User: The target is ribonuclease H from Salmonella gallinarum.

Target sequence: MLKQVEIFTDGSCLGNPGPGGYGAILRYRGHEKTFSEGYTLTTNNRMELMAAIVALEALKEHCEVTLSTDSQYVRQGITQWIHNWKKRGWKTAEKKPVKNVDLWKRLDAALGQHQIKWVWVKGHAGHPENERCDELARAAAMNPTQEDSGYQAEA

Starting nanobody, numbered sequentially along the chain: EVQLVESGGGLVQPGRSLTLSCAASGSTFDKDIFGWYRQAPGKQRELVAAIFREQTYYADSVKGRFTISRDNAKNSIYLQMNSLRPEDTALYYCAREEYFGTRRIYWGQGTQVTVSS

Modelled complex:
């Protein structure tokens, strides 16, 4: 029987692009672990991806994961785009590099280690854990200490 | 609905000070991120300062010279700009990032700051 784990995520970015941060909470049988980091120049979409990636990578065995996010970008990637991206070697239909491909590849690898049940959340009202993740993400964005080396500004 | 009204811009000499004000309305004042952005002619809009509750952020170009603050009783955000330089000349915008939903950023109309002799 697989361990049943809950992950809650959120990202934030000032200016977007600009200083950003993520927040994530991993919960298992009454134990919680939190993840948060701030980046000097990034985007909200990258922070939404990073929140999920970091929490999933912290798992040390195959789990059944309930993963909550309010990111439409993550939702569209998971439900609409990722199958064709993988089929096409991580290129778009126009044969251009997939945007944020570094993080999408990392997320895909992390997801493949587990059985994932996605929860697509609208906002934070009535969701204390997502509210906590938002506060972690916003606080990290206000005091960024890391460089997002994979972020490339558009011309 | 636009809920941000800036004031306090003007023409000042280098080395002088200005205080910008932003009157905000709506029910989530304490949960939103507020920021001041500026846009000089021919340049992209850039973040100058931001405030989230008690936490503040400043761009390197203004650290030590500018101070962002908030007055919760008046639902107002301020930017105290000291030791102004010609390079600070720009249209200054108050911005509010919505706490819930799509995380939309709401912009004021802007107030002009001109630093010149």
């Amino acid at each position: 029987m697989l361990k049943q784990v809950e992950i809650f995520t959120d990202g934030s970015c000032l200016g977007n692009p600009g200083p950003g941060g993520y927040g994530a909470i991993l919960r298992y049988r009454g134990h919680e672990k939190t993840f948060s980091e701030g980046y000097t120049l990034t985007t909200n979409n990258r922070m939404e991806l990073m929140a999920a990636i970091v929490a999933l990578e912290a798992l040390k065995e195959h789990c059944e994961v309930t993963l909550s996010t309010d990111s439409q970008y993550v939702r569209q990637g998971i439900t609409q785009w990722i199958h064709n991206w993988k089929k096409r070697g991580w290129k778009t239909a126009e044969k251009k590099p997939v945007k944020n491909v570094d993080l999408w590849k990392r997320l895909d690898a992390a997801l493949g280690q587990h059985q994932i049940k996605w929860v697509w959340v609208k906002g934070h009202a009535g969701h204390p854990e997502n509210e906590r993740c938002d506060e972690l993400a916003r606080a990290a964005a206000m005091n960024p200490t890391q460089e997002d080396s994979g972020y490339q500004a558009e011309a | 609905e636009v809920q941000l009204v800036e004031s306090g811009g003007g023409l000042v000499q280098p080395g002088r000070s200005l205080t910008l004000s932003c009157a905000a309305s709506g029910s989530t004042f304490d949960k939103d991120i507020f920021g001041w952005y500026r846009q000089a002619p021919g340049k992209q809009r850039e973040l100058v300062a931001a405030i989230f509750r008690e936490q503040t952020y400043y761009a390197d170009s203004v650290k030590g010279r500018f101070t962002i603050s908030r007055d919760n009783a008046k639902n107002s955000i301020y930017l105290q700009m000291n030791s102004l330089r010609p390079e600070d000349t720009a249209l200054y915008y108050c911005a509010r990032e919505e706490y819930f939903g799509t995380r939309r950023i709401y912009w004021g109309q802007g107030t002009q700051v001109t630093v010149s002799s």

Advisor: All structures and binding outcomes here are computed predictions, not measurements.

User: On the binder, R53 pairs with target E135, Q55 rests on A139 and M142, and E97 grazes C13 and R138. Binder R103 salt-bridges D10 and D134. Should I worry about R53→N + Q55→W + E97→A + R103→Q?

Advisor: Yes, binding is predicted to worsen greatly. The mutant cannot be placed reliably, so its contacts are unknown. Losing positive charges that face target acids is a plausible cause, but no mutation can be singled out.

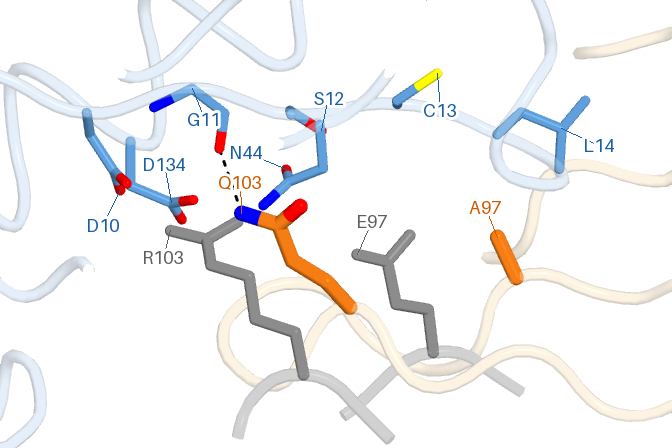
R103→Q + E97→A near target D10, C13 and D134, with old side chains gray, new ones orange and target residues blue. Throughout, dashed lines are the polar contacts of just the one model drawn; the text goes by what most predictions agree on, which may be fewer bonds.

User: Binder D32 grazes target R138, and Y99 lies against D134. Characterise the outcome of D32→Q + Y99→N.

Advisor: Impaired binding is predicted. Q32 makes no lasting contact, while N99 hydrogen-bonds to target S12 and D134. Losses elsewhere may outweigh this, including binder R103's salt bridge to D10 and F52's contact with M142.

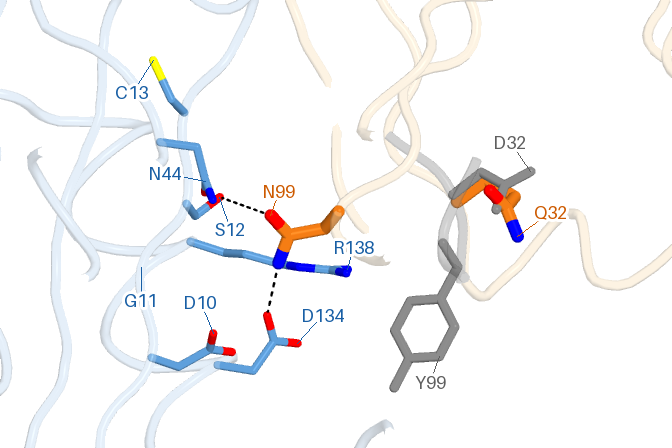
Y99→N + D32→Q near target S12, D134 and R138, with the old binder overlaid on the new pose.

User: Besides its salt bridges, binder R103 bonds to the target's G11 backbone and sits near the positive R138. Does R103→K tighten or loosen binding?

Advisor: Seemingly neither, in the prediction, so the starting design remains the incumbent. Lysine keeps the bonds to target D10, D134 and G11 and adds E48, suggesting that either positive side chain suits this acidic cluster.

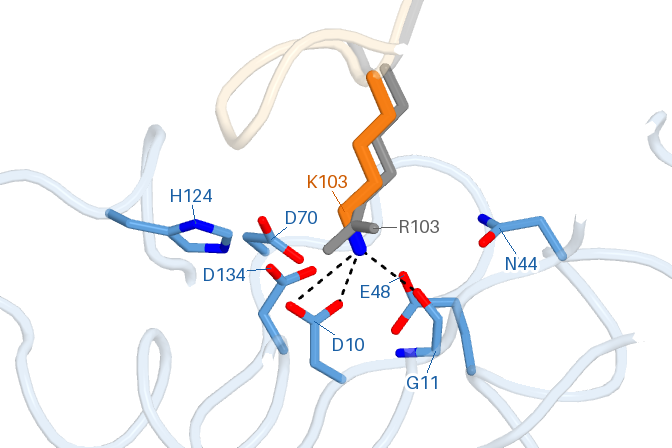
R103→K among target D10, G11, E48 and D134.

User: Binder G101, in CDR3, only brushes target G123. Might G101→P wreck binding?

Advisor: No, it is predicted to enhance it, and this mutant becomes the incumbent. Proline settles against target G123 and H124, and binder E97 gains a salt bridge to R138. The ring probably helps by adding contact surface and restricting a flexible loop.

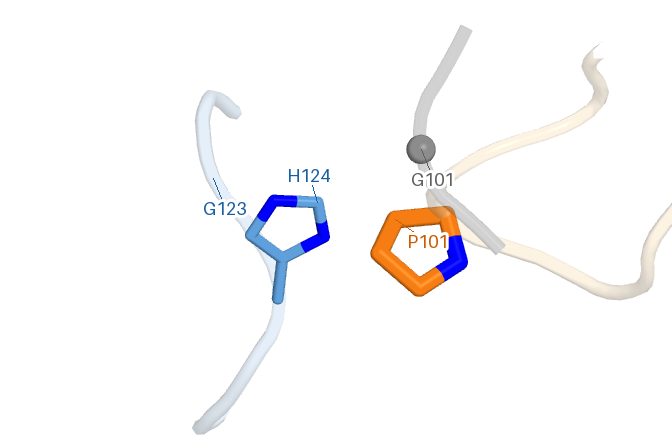
G101→P beside target G123 and H124, with the old binder overlaid on the new pose.

User: Binder R53 pairs with target E135, T56 grazes M142, Y99 now bonds to E131 and E135, and R103 bridges D10, D70 and D134. Characterise R53→N + T56→L + Y99→Q + R103→L.

Advisor: Severely impaired binding is predicted, with no trustworthy pose to inspect. Leucine cannot balance the acidic cluster's charge, which may contribute, though the other mutations could too.

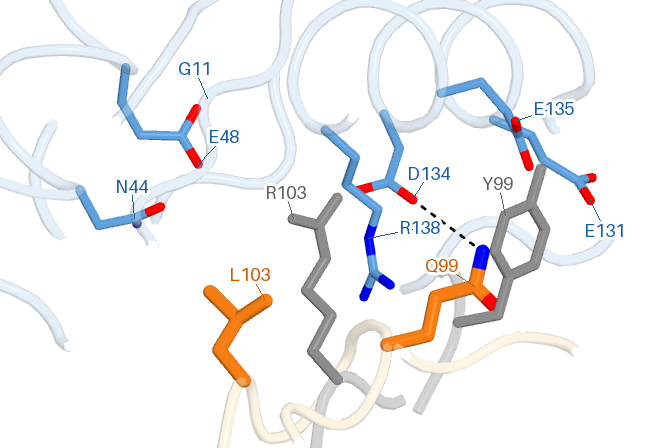
Y99→Q + R103→L near target E48, E131, D134 and E135.

User: Binder E97 pairs with target R138, and F100 nestles among D70, H127, N130, E131 and D134, with Y99 and R103 as before. Does E97→Q + Y99→G + F100→S + R103→K tighten or loosen binding?

Advisor: It tightens slightly, by the look of the prediction, making this the incumbent. Q97 bonds to the target's C13 backbone, G99 makes little contact, and S100 hydrogen-bonds to D10, D70 and D134. K103 bridges D10 and E48 and bonds to G11 and N44. These polar contacts may together offset the lost aromatic packing.

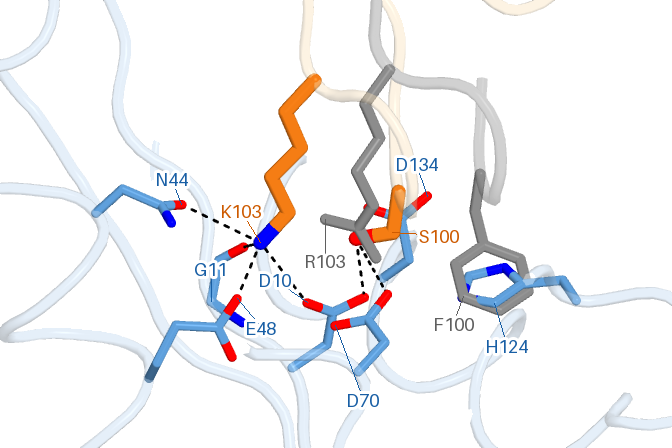
F100→S + R103→K among target D10, E48, D70 and D134.

User: Binder F52 covers target R138, A139 and M142, and P101 touches G123. Should I be uneasy about F52→E + P101→L?

Advisor: Yes, predicted binding is far worse. E52 salt-bridges target R138 but leaves A139 and M142, while L101 touches H124 instead of G123. Binder K31 and I33 also lose hold of R138. A charge beside a nonpolar patch and a less constrained loop could both be costly.

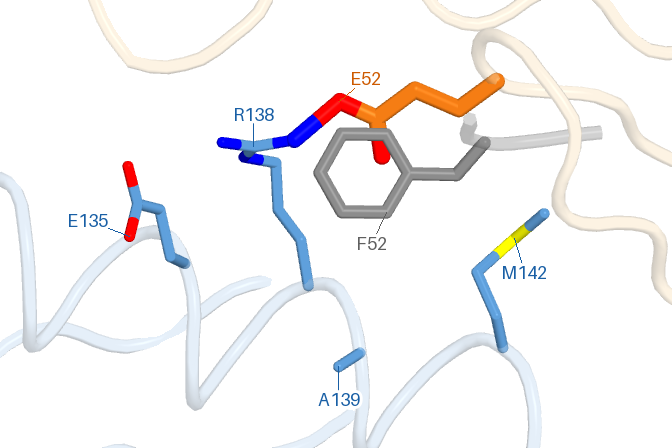
F52→E beside target R138, A139 and M142.

User: Binder P101 touches target G123, while K103 engages D10, E48, G11 and N44. How would you characterise P101→K + K103→Q?

Advisor: As impairing predicted binding. K101 bridges target D70 and bonds to H124, while Q103 bonds to N16 and rests on N44. The relocated charge apparently cannot make up for losing both the proline and the bridges to D10 and E48.

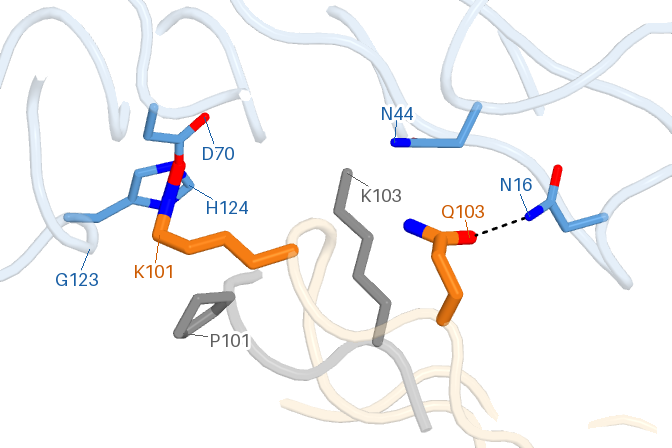
K103→Q + P101→K near target N16, N44, D70 and H124, with the old binder overlaid on the new pose.

User: Binder F52 and Q55 both lie on target A139 and M142, R53 pairs with E135, and I105 has no stable partner. Is binding tighter or looser with F52→G + R53→G + Q55→L + I105→E?

Advisor: Neither, as modelled, so the incumbent stays. L55 keeps the packing on target A139 and M142, while G52, G53 and E105 touch little or nothing. Binder I33 now reaches M142, and K31 bridges E131 and E135, perhaps compensating for the removed side chains.

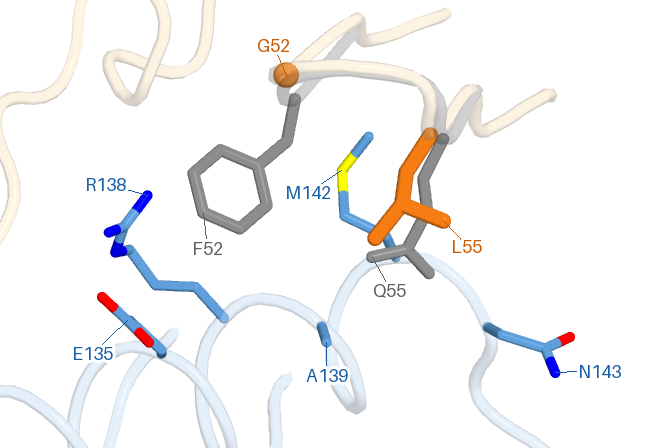
Q55→L + F52→G near target R138, A139 and M142.

User: Binder R53 pairs with target E135, and S100 bonds to D10, D70 and D134. Could R53→G + S100→Y ruin binding?

Advisor: No, a slight gain is predicted, and this becomes the incumbent. G53 gives up the salt bridge. Y100 fits against target D70, V121, H127, N130, E131 and D134, hydrogen-bonds to the H124 backbone, and keeps its own backbone bond to D134. Filling this pocket plausibly helps, though the two mutations arrive together.

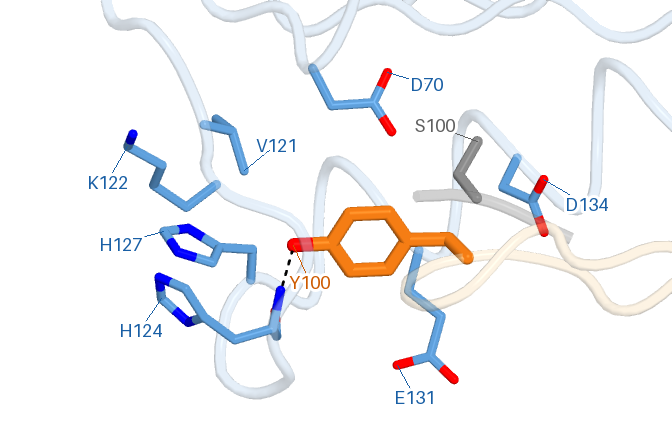
S100→Y among target D70, V121, H124, H127 and D134.

User: With binder Y100 occupying that pocket, characterise Y100→S alone.

Advisor: Impaired binding is expected. Serine bonds to target D10 and D70 but loses most of the packing and the H124 bond. This isolates tyrosine's advantage, which probably comes from combining a broad ring with a hydrogen-bonding tip.

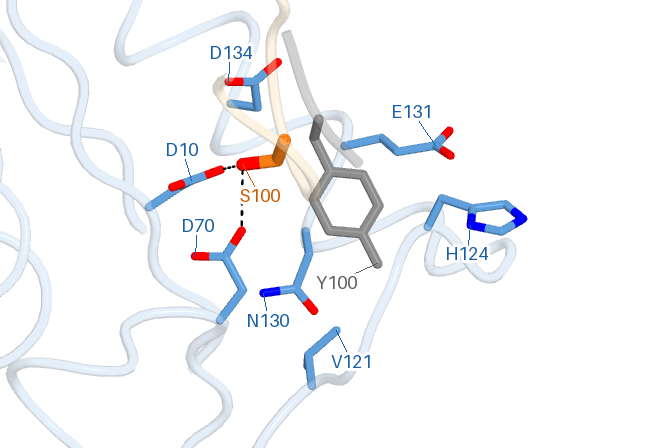
Y100→S among target D10, D70, V121 and H124.

User: Binder K31's backbone bonds to target R138, F52 covers R138, A139 and M142, Q97 bonds to C13, and P101 meets G123 and H124. Does K31→A + F52→Y + Q97→S + P101→W tighten or loosen binding?

Advisor: It loosens greatly, going by the prediction. A31 only grazes target R138, Y52 loses A139, and S97 bonds to R138 through its backbone. W101 spreads along target G123 to G126, while binder Y100 loses D70 and V121. The bulky tryptophan may unseat its neighbour, but its effect is not isolated.

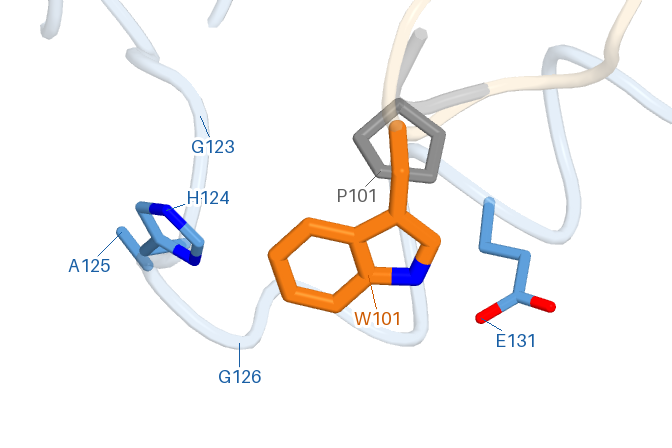
P101→W along target G123, H124, A125 and G126.

User: Binder G99 skims target D134 and R138, and K103 bridges D10, E48 and D70. Should G99→K + K103→Y worry me?

Advisor: Yes, binding is predicted to worsen sharply. K99 takes over target D10 and E48, and Y103 lies against C13, N16 and N44. The pose shifts, and binder L47 loses P19 while Y100 loses V121. Reaching the acids from another position may disturb the wider fit.

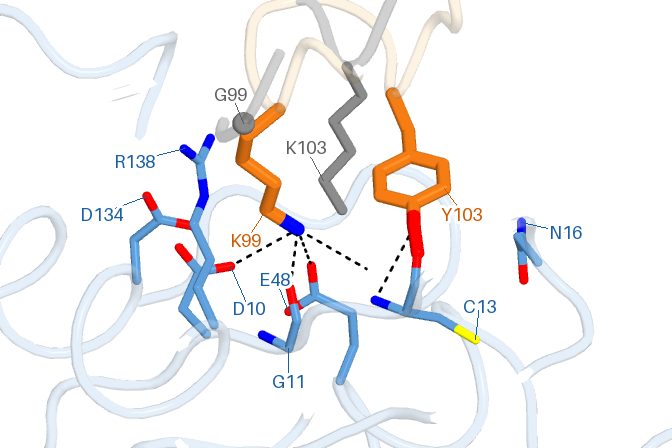
K103→Y + G99→K near target D10, C13, N16 and E48, with the old binder overlaid on the new pose.

User: Binder D32 and G99 both lightly touch target R138, and G99 also skims D134. Characterise D32→W + G99→R.

Advisor: Impaired binding, as computed. W32 finds no steady partner. R99 bridges target E131 and D134 but approaches the like-charged R138, and binder K31, F52 and Q55 lose contacts along that helix. Those costs may exceed the gain.

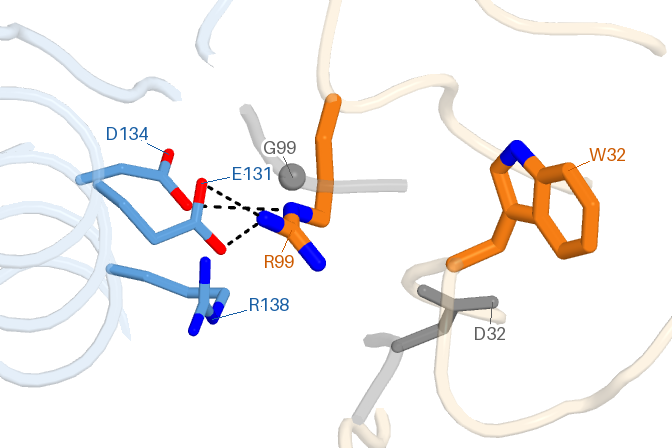
G99→R + D32→W near target E131, D134 and R138.

User: Binder E98 also just brushes target R138, with G99 as before. Is binding tightened or loosened by E98→D + G99→R?

Advisor: Loosened, according to the prediction. D98 has no lasting contact, and R99 bridges target E131. The contacts do not explain the decline.

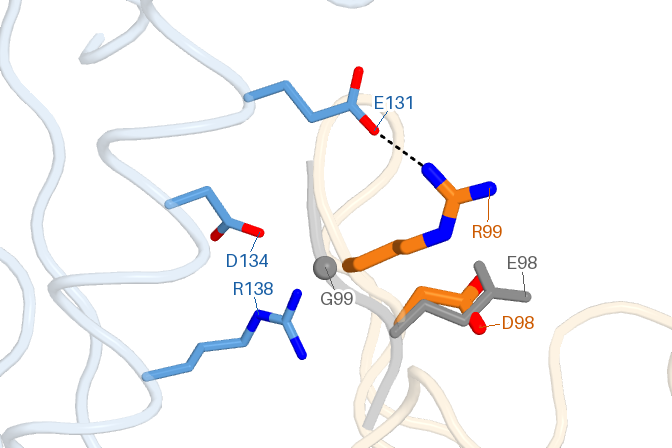
G99→R + E98→D near target E131, D134 and R138.

User: Which design comes out best, and what does this target want?

Advisor: The best design is the incumbent: EVQLVESGGGLVQPGRSLTLSCAASGSTFDKDIFGWYRQAPGKQRELVAAIFGEQTYYADSVKGRFTISRDNAKNSIYLQMNSLRPEDTALYYCARQEGYPTKRIYWGQGTQVTVSS

It carries R53→G + E97→Q + Y99→G + F100→Y + G101→P + R103→K and is predicted to bind far better than the start, with a confidently modelled interface.

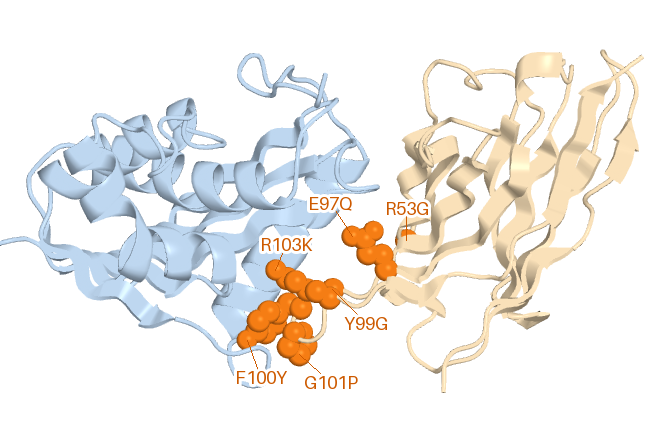
The final complex, with the target pale blue, the binder pale orange and side chains that differ from the start as orange spheres.

The predictions favor lysine or arginine at binder position 103, facing the target's acidic cluster around D10. They also favor tyrosine at 100, filling the pocket by target V121 and H127, and proline at 101, against G123 and H124.

Around this CDR3 core, binder I33, L47, A50, F52 and Y57 supply nonpolar or aromatic packing across target L14, P19 and M142. Binder Y37, Q55 and Q97 hydrogen-bond to the target backbone. Binder R53's salt bridge appears dispensable, and F52 can be lost alongside other changes.

The predictions argue against an uncharged residue at binder position 103, lysine or arginine at 99, large replacements for P101, and glutamate at 52, although each appears only with other mutations. New salt bridges seem to be worth little when they disturb the existing fit.